Researcher: The target is the catalytic domain of DNA topoisomerase 6 subunit A from Saccharolobus shibatae.

Its sequence is: EARRKAANILRDKFLNLVEQLKKGEPLVMEIPMRTLSNAIYDEKRKLLLLGEKKLRRNFLDLNEAKRFMQTVLMASIIYDALVSDEYPTIRDLYYRGKHSLLLKSIEGNKIVSEENTWDEQKESDSVIVDIEVFTSLLREEMLILSKEKGK

The starting minibinder, of 78 residues, is: MNKKELAYAIAAASPLPGIGILLKFGDYSYEEKKEIIDKGHDLIMKELNKNPKYSKYGKQAAEFLKKYLYKKIEEENQ

Here is the predicted structure of the unmutated complex.
């Protein structure tokens, strides 16, 4: 059914990243850019589509490393909801993924530090948008409700 | 190292939890999971070696996370 199809598409997209790693290659997500300069008008469909320009989120790039983890985490949470017959809001997804990233010790090679997966709703919202574009699944197809029920 | 440098170095190791999450999507054997974690860890360590400013704390975080992931997949295998 449509729910299982969406779950399979999501899973397959992220599993392809593992295949890159098995080859000894860095993990790179190529995400179509959502800018007007990358928009292409499809006269047949009367729609704006995304062109060939892509963001590359490389897990080894310090500026992208956390975003890579955030994206995989959010995808995992969305997948779990899909297979569990749940209809989370974007606020629910934010809180399900919000946790301390690392706890480390400064003594004896344990570093005590708190770094959250994300701190603001805007961060996780942007991650959800990246997933939509990366998978070509609409938020509705992933059964994600708006920020607040009844709005 | 100040709090921002420490947090940045820890973030550099954050792809390892991401790799651990990715393994949940597939039907990998224990040996396959360990190999994938090792390859990800090796690539992260090579990248950290290129930037000695953050390498010490980033390496410590990467080693901790690798051991954590080993423990998790070992528990699942039992």
């Amino acid at each position: 059914e449509a729910r299982r199809k969406a779950a399979n598409i999501l899973r397959d997209k992220f599993l392809n990243l593992v295949e890159q790693l098995k080859k000894g290659e860095p993990l790179v997500m190529e995400i179509p850019m959502r800018t007007l300069s990358n928009a292409i008008y499809d006269e047949k469909r009367k729609l704006l589509l995304l062109g060939e320009k892509k963001l590359r989120r490389n897990f080894l790039d310090l500026n992208e490393a956390k975003r890579f983890m955030q994206t995989v985490l959010m995808a995992s949470i969305i997948y779990d909801a899909l297979v569990s017959d749940e209809y989370p809001t974007i606020r629910d997804l934010y809180y399900r993924g919000k946790h301390s990233l690392l706890l480390k010790s400064i003594e004896g090679n344990k570093i005590v530090s708190e770094e959250n997966t994300w701190d603001e709703q805007k961060e996780s919202d942007s991650v959800i948008v990246d997933i939509e574009v990366f998978t070509s699944l609409l938020r509705e197809e992933m059964l994600i409700l708006s920020k607040e029920k009844g709005k | 190292m100040n709090k921002k440098e420490l947090a940045y170095a820890i973030a550099a190791a954050s792809p390892l939890p991401g790799i651990g999450i990715l393994l949940k999507f597939g039907d990998y054997s224990y040996e396959e999971k360990k190999e994938i974690i090792d390859k990800g860890h090796d690539l992260i360590m090579k990248e950290l070696n290129k930037n000695p400013k953050y390498s010490k704390y980033g390496k410590q975080a990467a080693e901790f996370l690798k051991k954590y992931l080993y423990k998790k997949i070992e528990e699942e295998n039992q």

What is the site like?

Modeller: It is a largely hydrophobic helical surface bordered by loops, strands and charged residues. All structures and binding effects here are computed, not measured. Each trial makes replacements in the best binder so far, the parent, and is compared with it.

Researcher: What does Ala7→Asn + Leu22→Trp + Leu43→Ser do?

Modeller: It ranks far lower. In helix 1, Trp22 gives up target Val18 and reaches toward Tyr79, while Asn7 only grazes the target. In helix 2, Ser43 loses leucine's packing against target Phe59 and Leu60. The binder shifts, perhaps to accommodate the bulky ring.

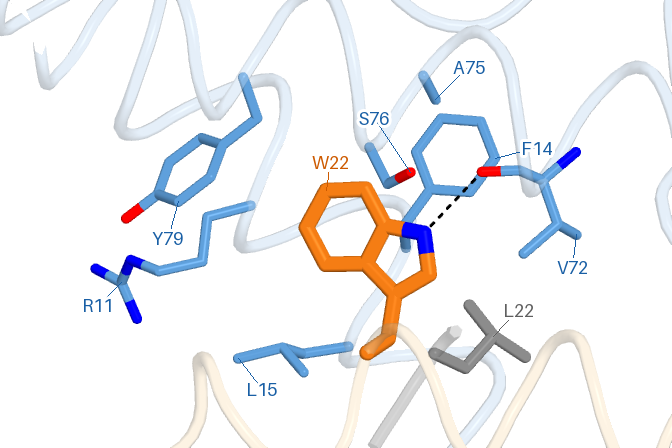
Leu22→Trp, old side chain gray and new orange, with target Phe14, Val72 and Tyr79 in blue. The close-ups each come from a single predicted structure, whose polar contacts are dashed; some don't hold up in repeat predictions, and the text doesn't count them.

Researcher: And Ile10→Lys + Glu63→Lys?

Modeller: That probably ranks lower, so the start remains the parent. Lys10, in helix 1, gains a salt bridge to target Glu115 and a hydrogen bond to Ser113. Position 63, in helix 3, has no lasting contact either way. The contacts do not explain a decline.

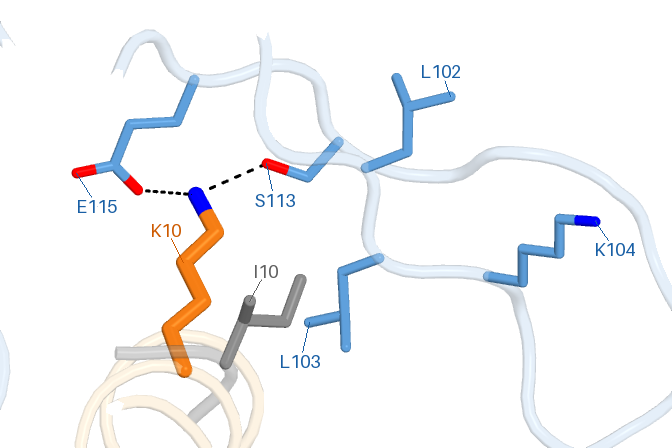
Ile10→Lys with target Leu103, Ser113 and Glu115.

Researcher: What about Ser14→Tyr + Pro15→Gln + Leu43→Met?

Modeller: This is predicted to strengthen binding and becomes the parent. Tyr14 rests against target Ala65, Lys66, Met69 and Leu101, which serine only brushes, and hydrogen-bonds to Glu115. Gln15 adds a hydrogen bond to the target's Phe59 backbone. Flexible Met43 keeps leucine's partners and extends to target Leu21 and the Gly24–Pro26 loop. Fuller coverage may explain the gain, but no replacement is isolated.

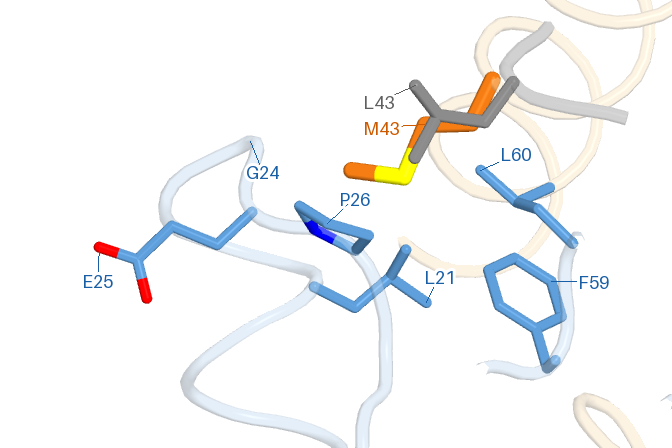
Leu43→Met with target Leu21, Pro26, Phe59 and Leu60.

Researcher: How does Ile10→Lys + Ile44→Val fare?

Modeller: It ranks higher, and both are kept. Lys10 turns a glancing contact into a salt bridge with target Glu115, while the smaller Val44 still meets target Phe59. Since Lys10 also forms that bridge in the earlier, probably inferior trial, the accompanying replacements or the changed parent may make the difference.

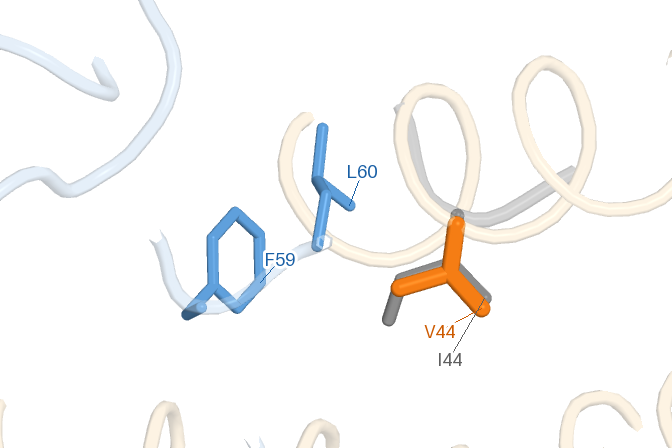
Ile44→Val with target Phe59 and Leu60.

Researcher: And Pro17→Val + Ile21→Thr?

Modeller: The ranking hardly moves, so the parent stays. Val17 gains contact with target Met69, while the smaller, more polar Thr21 keeps target Val72 but loses Leu73. Gain and loss may cancel.

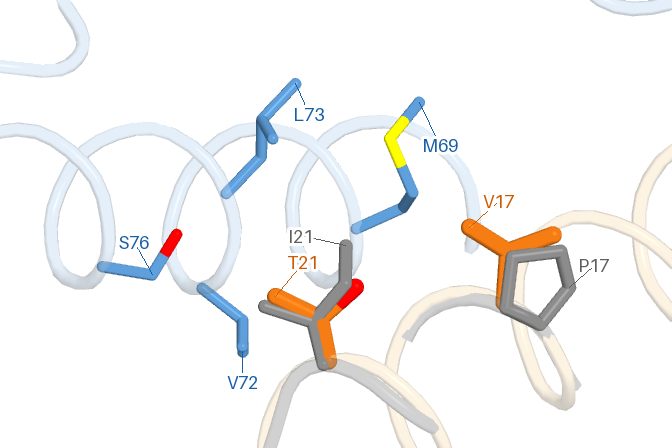
Pro17→Val + Ile21→Thr with target Met69, Val72 and Leu73.

Researcher: What of Ile21→Thr + Glu47→His + Lys67→Glu?

Modeller: It is predicted to be harmless but is not adopted. Thr21 again loses target Leu73. His47 keeps glutamate's contact with target Leu60 and hydrogen-bonds to its backbone, while binder position 67 stays off the interface.

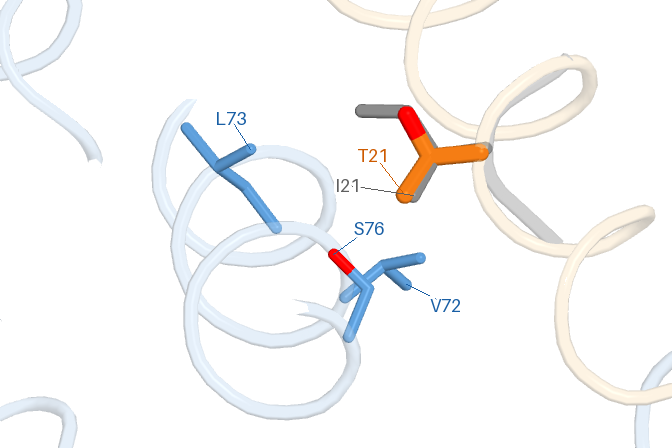
Ile21→Thr with target Val72, Leu73 and Ser76.

Researcher: What happens with Gln15→Gly + Lys24→Arg + Tyr28→Phe?

Modeller: Binding is predicted to weaken, so the parent stands. Gly15 loses the hydrogen bond to target Phe59. Arg24 hydrogen-bonds to target Ser76 but lacks lysine's salt bridge to Asp80. In the binder's loop, Phe28 has no hydroxyl for target Glu19. These polar losses could all contribute, and glycine may loosen the helix.

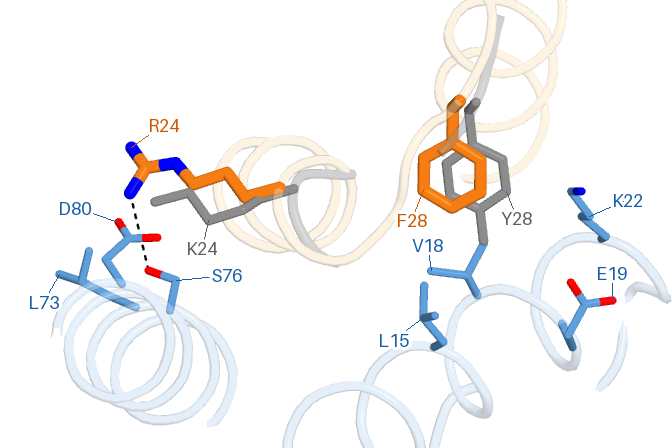
Lys24→Arg + Tyr28→Phe with target Glu19, Ser76 and Asp80.

Researcher: And Gly26→Leu + Ile36→Tyr + Gln60→Ile?

Modeller: It ranks about level and is set aside. Leu26 reaches from the loop to target Leu15 and Val18, Tyr36 adds target Leu21, and Ile60 adds target Asn109. Binder Lys24 loses its salt bridge, possibly offsetting the extra packing.

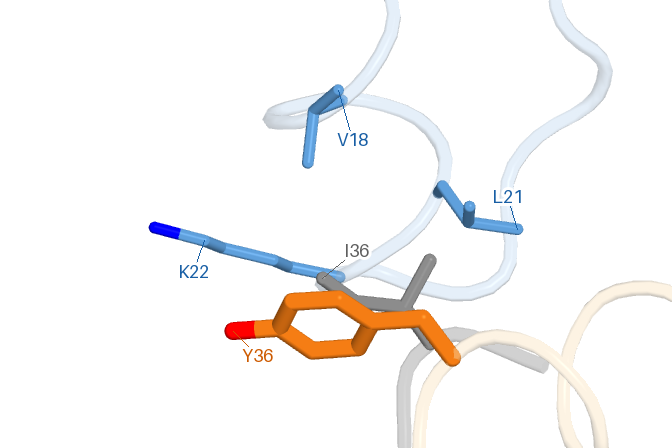
Ile36→Tyr with target Val18, Leu21 and Lys22.

Researcher: How about Gln15→Leu + Val44→Phe?

Modeller: The pair is predicted to be harmless, leaving the parent in place. Leu15 trades the backbone hydrogen bond for hydrophobic contact with target Leu60 and Phe68, which may compensate. Despite its size, Phe44 leaves target Phe59 and only skims Leu62.

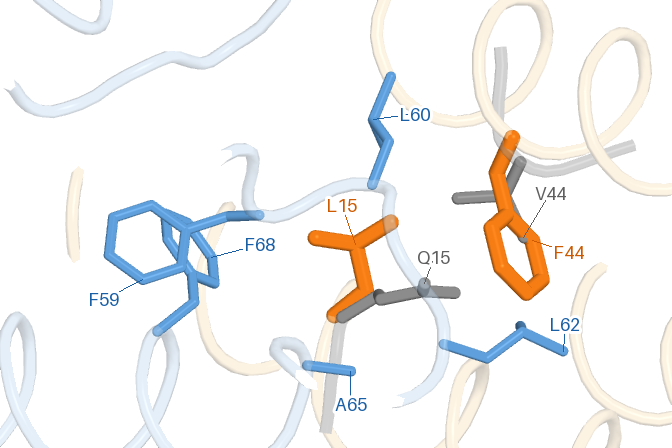
Gln15→Leu + Val44→Phe with target Phe59, Leu60, Leu62 and Phe68.

Researcher: And Gly18→Thr + Lys39→Leu + Ala61→Val?

Modeller: This is predicted to be slightly helpful and is carried forward. Thr18 meets target Phe59, Phe68 and Val72, where glycine offers little. Leu39 swaps a hydrogen bond to the target's Lys22 backbone for added contact with Leu21. Val61, like alanine, stays marginal. Better hydrophobic filling is a plausible reason.

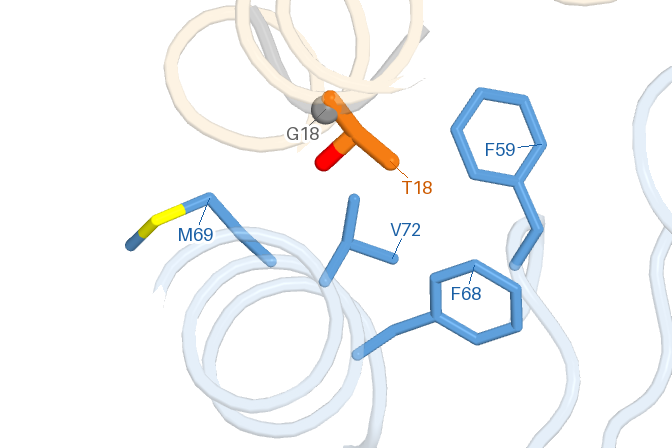
Gly18→Thr with target Phe59, Phe68 and Val72.

Researcher: What does Ile19→Val + Lys24→Arg + Tyr28→Phe do?

Modeller: It roughly ties with the parent, which stays. Val19 retains target Phe59 and Phe28 retains target Leu15, while Arg24 loses the bridge to target Asp80. Tolerance of Arg24 and Phe28 here points toward Gly15 in the earlier decline, although the parents differ.

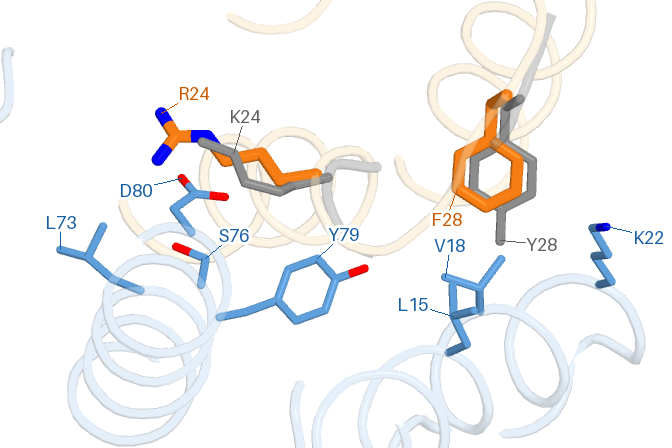
Lys24→Arg + Tyr28→Phe with target Leu15, Ser76 and Asp80.

Researcher: And Ala13→Gly + Ile19→Val?

Modeller: The ranking is essentially unchanged, and neither is kept. Trimming these helix 1 side chains loosens contact with target Leu103 and Phe59, respectively, and binder Lys10 loses its salt bridge. The contacts do not explain why this costs so little.

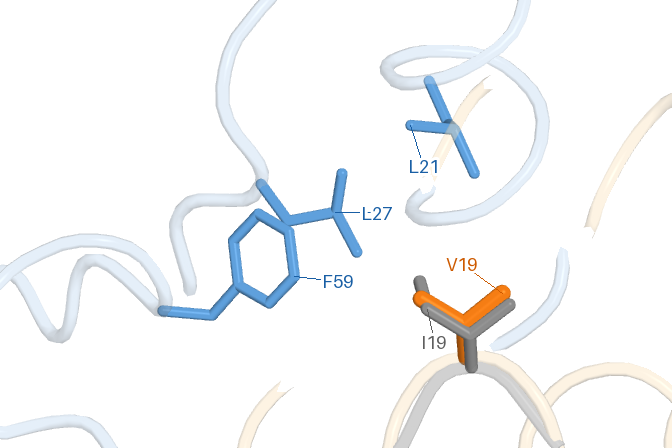
Ile19→Val with target Leu21, Leu27 and Phe59.

Researcher: What about Gln15→Gly + Thr18→Ile + Asn49→Asp?

Modeller: It is inferior by the score and is dropped. Gly15 again forfeits the backbone hydrogen bond, Ile18 exchanges target Val72 for Met69, and binder position 49 remains out of contact. Glycine is again suspect, though not isolated.

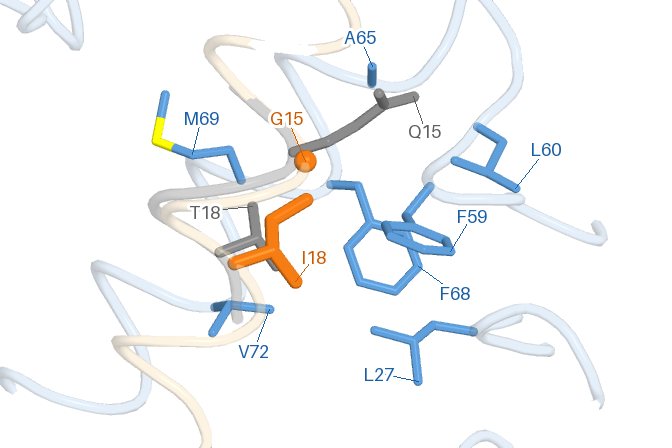
Gln15→Gly + Thr18→Ile with target Phe59, Phe68, Met69 and Val72.

Researcher: How does Leu6→Val + Ala9→Ile fare?

Modeller: It is predicted to be harmless, with no change of parent. Early in helix 1, Val6 loses a faint contact with target Val112, while Ile9 settles against that residue. This edge seems tolerant.

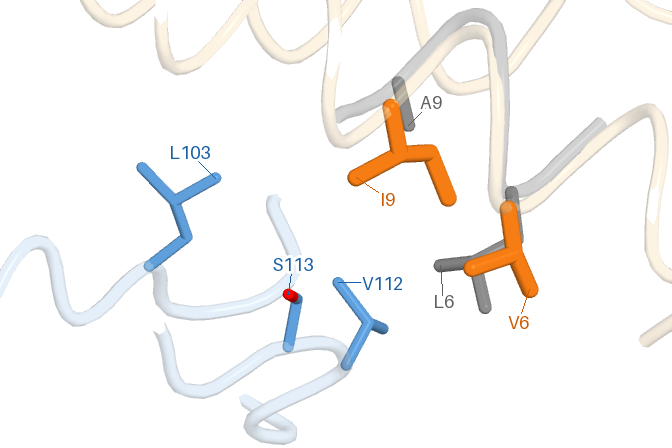
Leu6→Val + Ala9→Ile with target Leu103 and Val112.

Researcher: And Tyr14→Phe + Leu39→Lys + Met43→Asn?

Modeller: It ranks about the same and is not retained. Phe14 preserves most of tyrosine's packing, suggesting the hydroxyl is dispensable. Lys39 loses target Leu21, and Asn43 trades methionine's broad contact for a hydrogen bond to the target's Glu25 backbone.

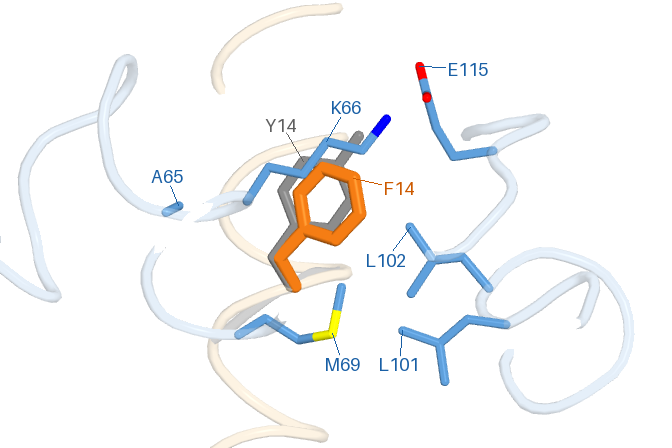
Tyr14→Phe with target Ala65, Lys66, Met69 and Glu115.

Researcher: What of Tyr14→Ser + Gln15→Asp + Met43→Arg?

Modeller: Predicted binding changes little, so the parent stays. Ser14 keeps only target Ala65, and Asp15 touches target Phe59 without the hydrogen bond. Arg43 covers less than methionine but hydrogen-bonds to the backbone of target Leu21 and Glu25, perhaps making up the losses.

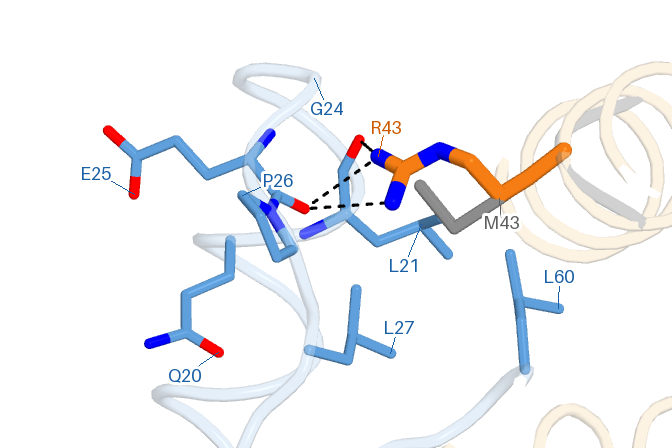
Met43→Arg with target Leu21, Gly24, Glu25 and Leu60.

Researcher: Which design is best overall?

Modeller: The one carrying Ile10→Lys + Ser14→Tyr + Pro15→Gln + Gly18→Thr + Lys39→Leu + Leu43→Met + Ile44→Val + Ala61→Val. It ranks far higher than the start, with a confidently predicted interface.

Its sequence is: MNKKELAYAKAAAYQLPTIGILLKFGDYSYEEKKEIIDLGHDMVMKELNKNPKYSKYGKQVAEFLKKYLYKKIEEENQ

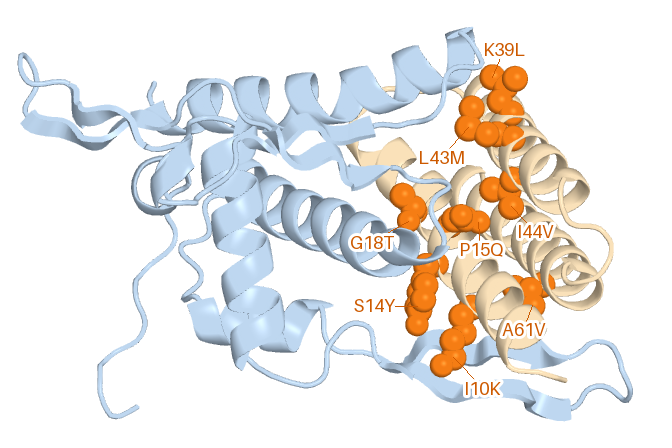
The final complex, target pale blue and binder pale orange, with changed side chains as orange spheres.

Researcher: So what does this target want from a binder?

Modeller: The predictions favor a mostly hydrophobic face on helix 1. Binder Thr18, Ile19, Leu22 and Phe25 cover the surface around target Phe14, Phe59, Phe68 and Val72, while Leu39 and Met43 in helix 2 flank target Leu21. Binder position 43 appears to suit broad packing or hydrogen bonds to the nearby target backbone.

The favored binder also has an aromatic ring at 14 and glutamine at 15, although serine at 14 and leucine or aspartate at 15 are tolerated in combination. Its Lys10 and Lys24 pair with target Glu115 and Asp80, but neither bridge seems essential.

Extra bulk at the edges brings no clear predicted gain. With the caution that replacements come in groups, the predictions argue against glycine at 15, and against tryptophan at 22 together with serine at 43.